# Side-chain swaps in a nanobody against comitin

Our target is the bulb-type lectin domain of comitin, from Dictyostelium discoideum.

Target sequence: MELLRQGEHLHSTSRSTLESKCRKYKLIMQNDGNLVLYIGSLKSQSDEYCLWSSASCGKGHGPYRLSMQEDGNLVIYDSRNSAIWASGTMGHGVRGHYSMKLRSSGQIVVYDKYKQILYSSKP

Starting nanobody, numbered sequentially: EVQLVESGGGLVQPGGSLTLSCAASGFTVSTYDMAWYRQAPGKKRELVAFIDDDPDEYYMDSVKGRFTISRDNAKNSVYLQMNSLRAEDTAVYYCAAEDPDSDDSSWGQGTLVTVSS

Backbone model:
């Protein structure tokens, strides 16, 4: 599954990963509080290289969840519901059907209702 | 009603080329994930290539550099250009459409490609 739809979560303890449609890229909500994008699933001999991370390792207290929120923000919460990372996209774009996608180009994006890119892990 | 109609299959010699076409109706191809699959006799169906709504393209390793997927939005069609064909490319080729916002999938009836001397 390459989509995290509005109102859905990844949990560091269960359903912690997304995989791109091409299956080359994985996004993992880790138990250390870091959200990390790796390459490696289609090349089991390849290293799992970090392509991007939220840089939130060690923040807050586990377990963690990644939430695609109805306000358009993509947020990592710790066990006490403290935000330890966010995409910073609250109120951006047109509301109604926000999503986060792990693209087969090797990036994560947050889309609004009309597929406008609100956030990208690549400039 | 979503419908997909493949065409362009046939008998071709090794090293030859074919273009497969997939004419779509009932939806807009640019908003769906469009794919080509193939199934050889006695084998499981395998993903050959896709083009999604972003768009991003994917090719299985054995066809990279030989096959090209493309989309023509004006004709609401998807194509698979197959070059440098080999005997192992012999299969029934299927066009598939997936709505990225749901689990719905639609399939064509398939078109046979035979690569033989």
């Amino acid at each position: 599954m390459e989509l995290l739809r509005q109102g859905e979560h990844l949990h560091s303890t269960s359903r912690s990963t997304l995989e791109s449609k091409c299956r080359k890229y994985k996004l993992i909500m880790q138990n250390d509080g870091n959200l990390v994008l790796y390459i490696g699933s289609l090349k089991s001999q390849s290293d799992e290289y970090c392509l991007w991370s939220s840089a939130s390792c060690g923040k807050g207290h586990g377990p963690y969840r990644l939430s695609m929120q109805e306000d358009g923000n993509l947020v990592i919460y710790d066990s006490r519901n403290s935000a330890i990372w966010a995409s910073g996209t609250m109120g951006h774009g047109v509301r109604g059907h926000y999503s986060m996608k792990l693209r087969s180009s090797g990036q994560i994006v947050v889309y609004d209702k009309y597929k406008q890119i609100l956030y990208s892990s690549k400039p | 009603e979503v419908q997909l109609v493949e065409s362009g299959g046939g008998l071709v010699q090794p090293g030859g080329s074919l273009t497969l076409s997939c004419a779509a109706s009932g939806f807009t191809v640019s908003t769906y994930d469009m794919a080509w699959y193939r199934q050889a006799p006695g084998k499981k169906r395998e993903l050959v290539a896709f083009i999604d709504d972003d768009p991003d393209e994917y090719y299985m390793d054995s066809v990279k550099g030989r096959f090209t997927i493309s989309r023509d939005n004006a004709k609401n069609s998807v194509y698979l250009q197959m070059n440098s064909l080999r005997a192992e490319d012999t299969a029934v080729y299927y066009c598939a459409a997936e709505d990225p916002d749901s689990d719905d999938s639609s399939w064509g009836q398939g078109t046979l490609v035979t690569v033989s001397s």

Every structure and every effect on binding here comes from computation, and none has been measured.

## D53Y

The D53Y variant shows reduced predicted binding compared with the starting design, our first reference. In the binder's CDR2, D53 forms a salt bridge with target K101. Tyrosine removes the charge, and the nanobody no longer settles into a reliable pose. The lost bridge is the likely cost, and D53 stays.

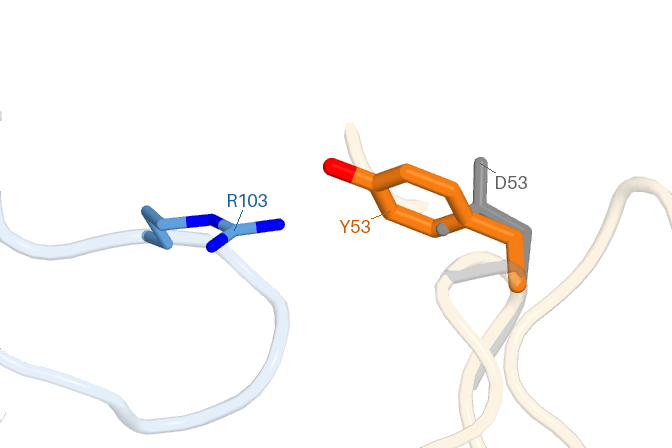
D53Y near target R103, with the old binder laid onto the new pose, the old side chain gray, the new one orange and target residues blue. In every panel, a dashed line is a polar contact in that particular model; some don't hold up in repeat predictions, and the text doesn't count them.

## F50D, D56N and E98W

With F50D, D56N and E98W together, the predicted grip on the target is looser than before. In the reference, binder F50 rests against target K21 and C22, binder D56 pairs with target R103, and binder E98 pairs with target K21. The variant's placement is uncertain, and we cannot divide the blame between the lost ring and the lost charges. We keep none of these swaps.

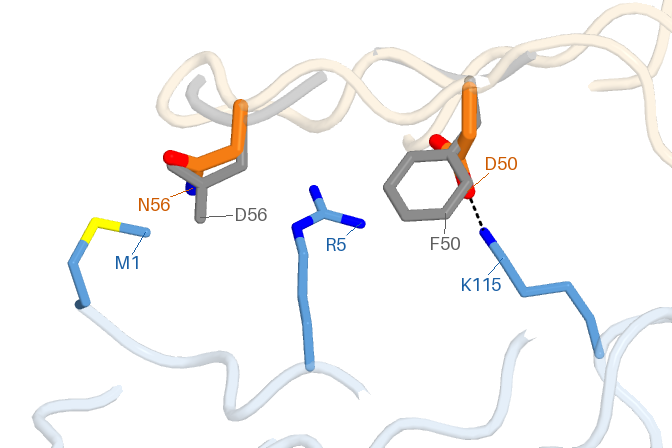
D56N and F50D, with the old binder overlaid on the new pose and target M1, R5 and K115 drawn.

## D54W

Now take D54W. The predicted call is that it reduces binding. Binder D54, in CDR2, forms salt bridges with target K101 and R103 and a hydrogen bond with target Y111. A bulky, neutral tryptophan probably suits this basic patch poorly, and no dependable pose emerges. D54 remains.

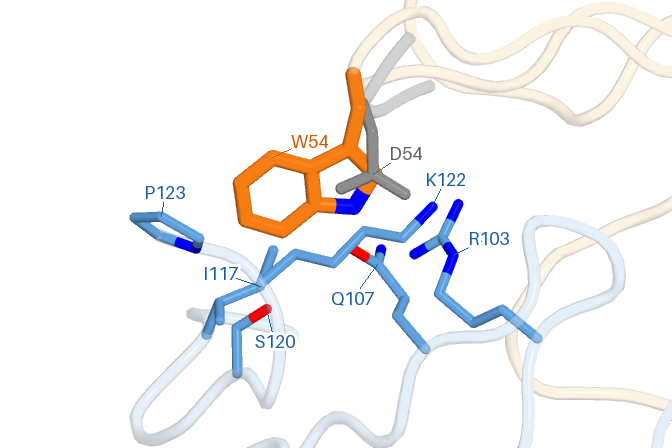
D54W, with the old binder overlaid on the new pose, among target residues including R103, Q107 and I117.

## D101Y

D101Y is expected to improve binding. We are now in CDR3, where binder D101 only grazes target R5. The tyrosine lies against target L3 and makes a backbone hydrogen bond with target R5. A ring offers leucine a nonpolar surface that aspartate lacks, which plausibly contributes. This variant becomes the reference.

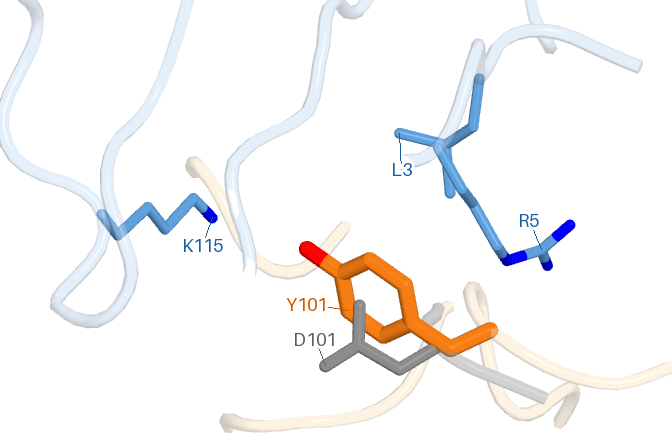
D101Y with target L3, R5 and K115.

## S102D

When S102D is modeled, the complex is destabilized. You might expect an acid to profit from nearby target R5, but serine and aspartate alike only brush it. Binder D56 gains some packing against target S105, so the contacts do not explain the loss. We leave this swap behind.

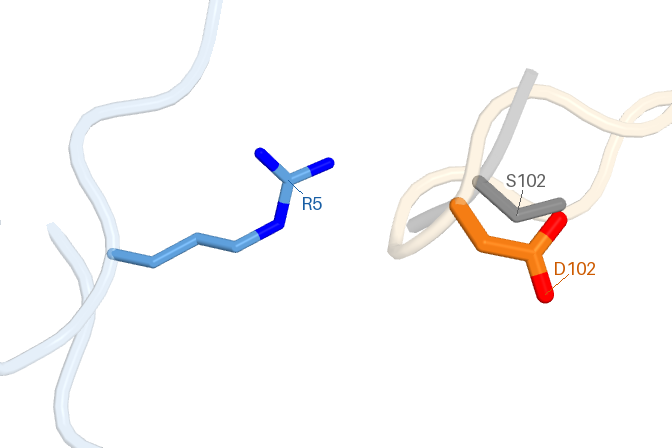
S102D beside target R5.

## F50N

What F50N produces is much weaker predicted binding. In the reference, this CDR2 phenylalanine sits against target K21, C22 and S104. Asparagine is smaller and polar, and the variant has no trustworthy pose. The inference is that this patch favors a broad, nonpolar side chain, so F50 stays.

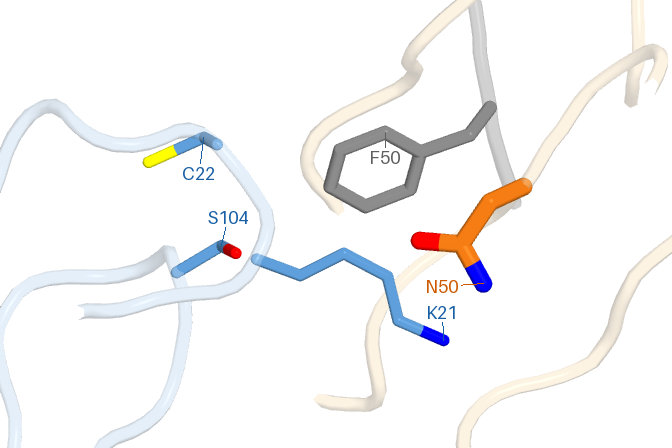
F50N with target K21, C22 and S104.

## Y101E

The Y101E variant shows sharply reduced binding in the prediction. Binder Y101 supplies packing against target L3 and a backbone hydrogen bond to target R5, whereas the glutamate variant cannot be placed with confidence. Both acids seen here fare worse than tyrosine, suggesting that packing matters more than a charge opposite the arginine. We keep Y101.

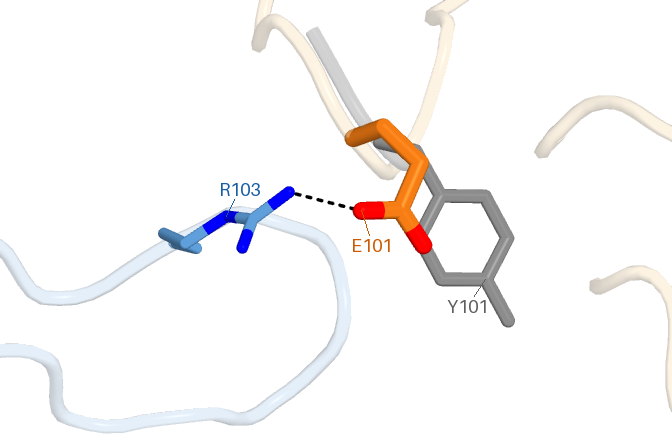
Y101E, with the old binder overlaid on the new pose and target R103 drawn.

## D33T, P100Y and D103K

With D33T, P100Y and D103K, the modeled grip is looser than the reference's. In CDR1, binder D33 forms a salt bridge with target K21 but also sits near the like charge of target E2. Threonine gives up both and hardly reaches that lysine.

In CDR3, binder Y100 leans on target L3 and K101, where proline made only glancing contact, and binder K103 just skims target M1. Lost contact with target K21 may outweigh the new packing, but the swaps arrive together. The reference stands.

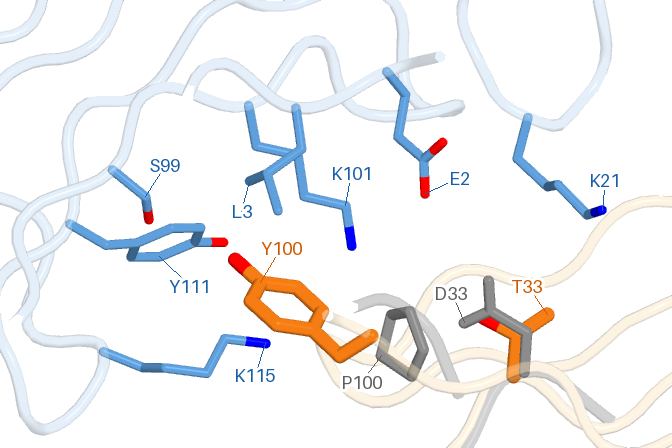
P100Y and D33T with target residues including E2, L3, K21 and K101.

## D33T, P100Y and S105A

For D33T, P100Y and S105A, the predicted call is essentially no change in binding. This time binder T33 stays against target K21. Binder Y100 contacts target L3, S99 and K115 and hydrogen-bonds to that serine, while binder position 105 has no lasting contact before or after.

Meanwhile binder Y101 trades target L3 and R5 for H97 and the backbone of K113. Gains and losses may simply cancel, and we keep the reference.

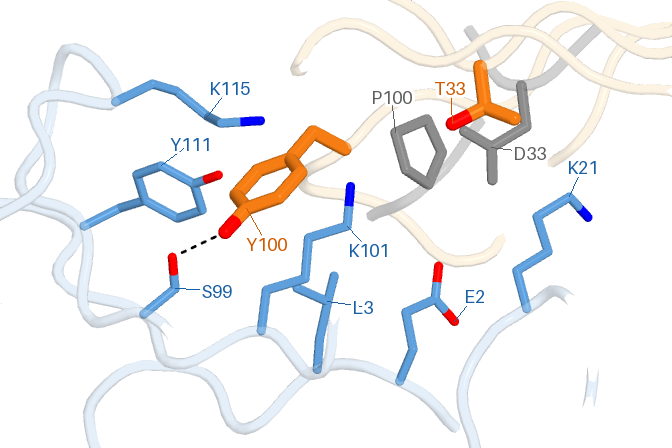
P100Y and D33T with target residues including L3, K21, S99 and K115.

## P100Y, S102T and D103K

P100Y, S102T and D103K together are expected to improve binding greatly. Binder Y100 rests on target K115, and binder T102, like the serine, only brushes target R5. Binder D103 had no stable partner, but the lysine lies along target M1 and L3 and forms a salt bridge with target E2. Binder Y101 shifts its packing from target L3 to R5 and H97.

CDR3 appears to fit the target's N-terminus better, although this comparison credits no single swap. All three enter the reference.

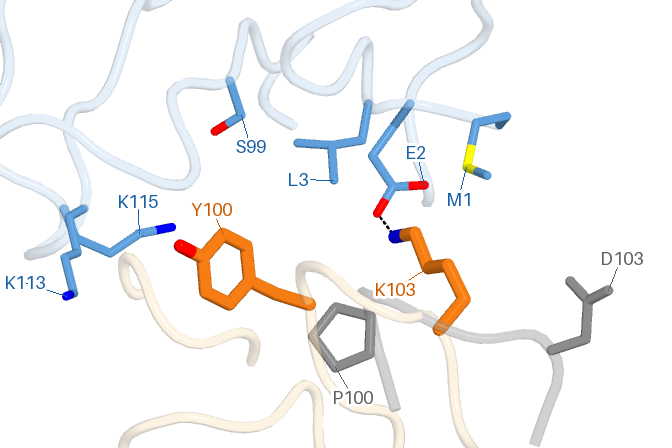
P100Y and D103K with target residues including M1, E2, L3 and K115.

## D33T

When D33T is modeled alone, the complex is stabilized, and we carry it forward. Threonine keeps the packing against target K21, losing the salt bridge but also the like charge near target E2. In this background, relief of that repulsion seems worth the trade.

Notice that this reference differs from the unsuccessful D33T, P100Y and D103K variant only by S102T. So binder T102 matters in this combination, though its faint contact with target R5 does not say why. It may influence the loop's shape.

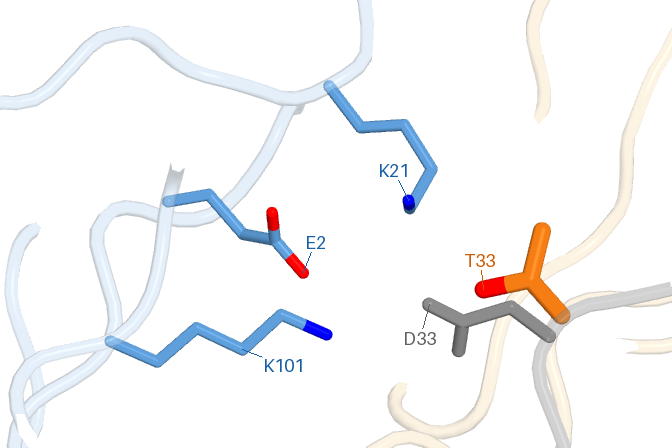
D33T with target E2, K21 and K101.

## D54E, D56Y and K103H

What D54E, D56Y and K103H produce is far weaker computed binding. Binder E54 retains the salt bridges to target K101 and R103, but not the hydrogen bond to target Y111. Binder Y56 loses the aspartate's bridge to target R103 and lies against target C22, which binder F50 and Y58 no longer pack against. Binder H103 keeps target M1 but loses the bridge to target E2.

Lost charge pairs and displaced rings could both contribute. The reference is unchanged.

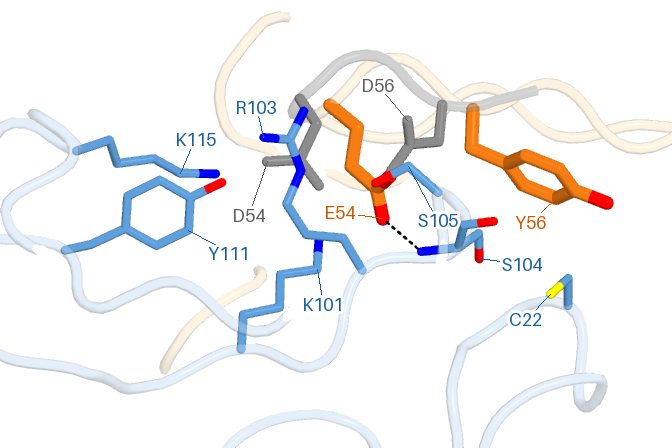
D54E and D56Y with target residues including C22, K101, R103, S104 and Y111.

## D54K

The D54K variant shows greatly reduced predicted binding. A positive side chain replaces the acid that pairs with target K101 and R103, presumably turning attraction into repulsion, and no convincing pose results. Together with the tryptophan result, this argues for an acid here. D54 stays.

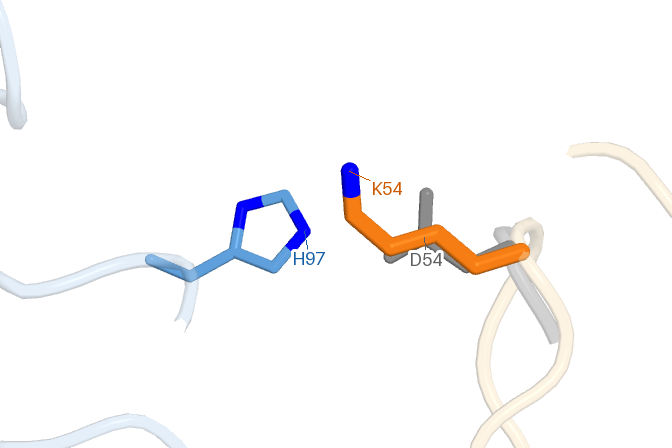
D54K, with the old binder overlaid on the new pose and target H97 drawn.

## P55G, K103Y and S105I

With P55G, K103Y and S105I, the predicted grip is about as tight as before. Binder Y103 gives up the salt bridge to target E2, but spreads over target M1, E2 and L3, hydrogen-bonding to E2 and to the backbone there. Binder G55 and I105 make no sustained contact, and binder D56 lets go of target S105. The tyrosine's contacts may offset these losses, but we retain the reference.

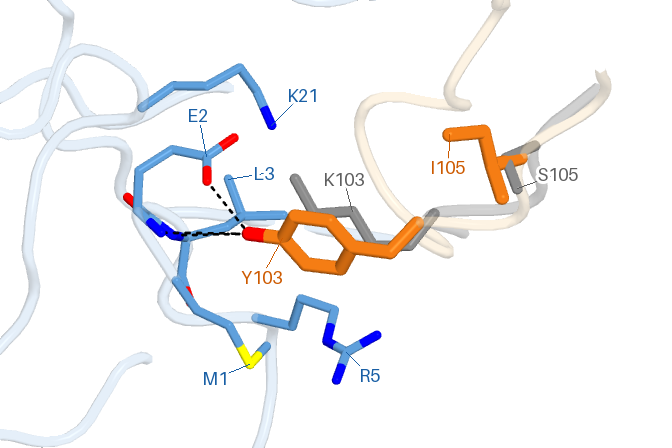
K103Y and S105I with target M1, E2, L3, R5 and K21.

## What this target wants

The best design carries D33T, P100Y, D101Y, S102T and D103K. Its predicted binding is far better than the start's, and its interface is modeled with confidence.

Final sequence: EVQLVESGGGLVQPGGSLTLSCAASGFTVSTYTMAWYRQAPGKKRELVAFIDDDPDEYYMDSVKGRFTISRDNAKNSVYLQMNSLRAEDTAVYYCAAEDYYTKDSSWGQGTLVTVSS

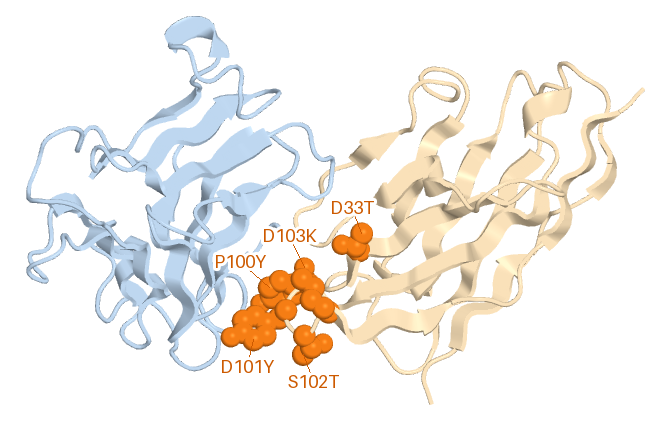
The whole final complex, with the target pale blue, the binder pale orange and side chains that differ from the start as orange spheres.

The predictions favor an acidic CDR2, with binder D52, D53, D54 and D56 facing the basic patch of target K101, R103 and K115. Beside them, they favor aromatic F50 and Y58 over target C22, while binder E98 pairs with target K21 and a neutral T33 packs against it.

In CDR3, they favor binder Y100 against target K115, binder Y101 against target R5, H97 and S99, and threonine at binder position 102. Binder position 103 does well when it engages the target's N-terminus, through lysine's charge or possibly tyrosine's packing and hydrogen bonds.

They disfavor removing or reversing the CDR2 charges, putting a small polar residue at binder position 50, and placing acids at binder positions 101 and 102. They also favor keeping the CDR3 swaps together, since D33T, P100Y and D103K as a set help only with T102 alongside.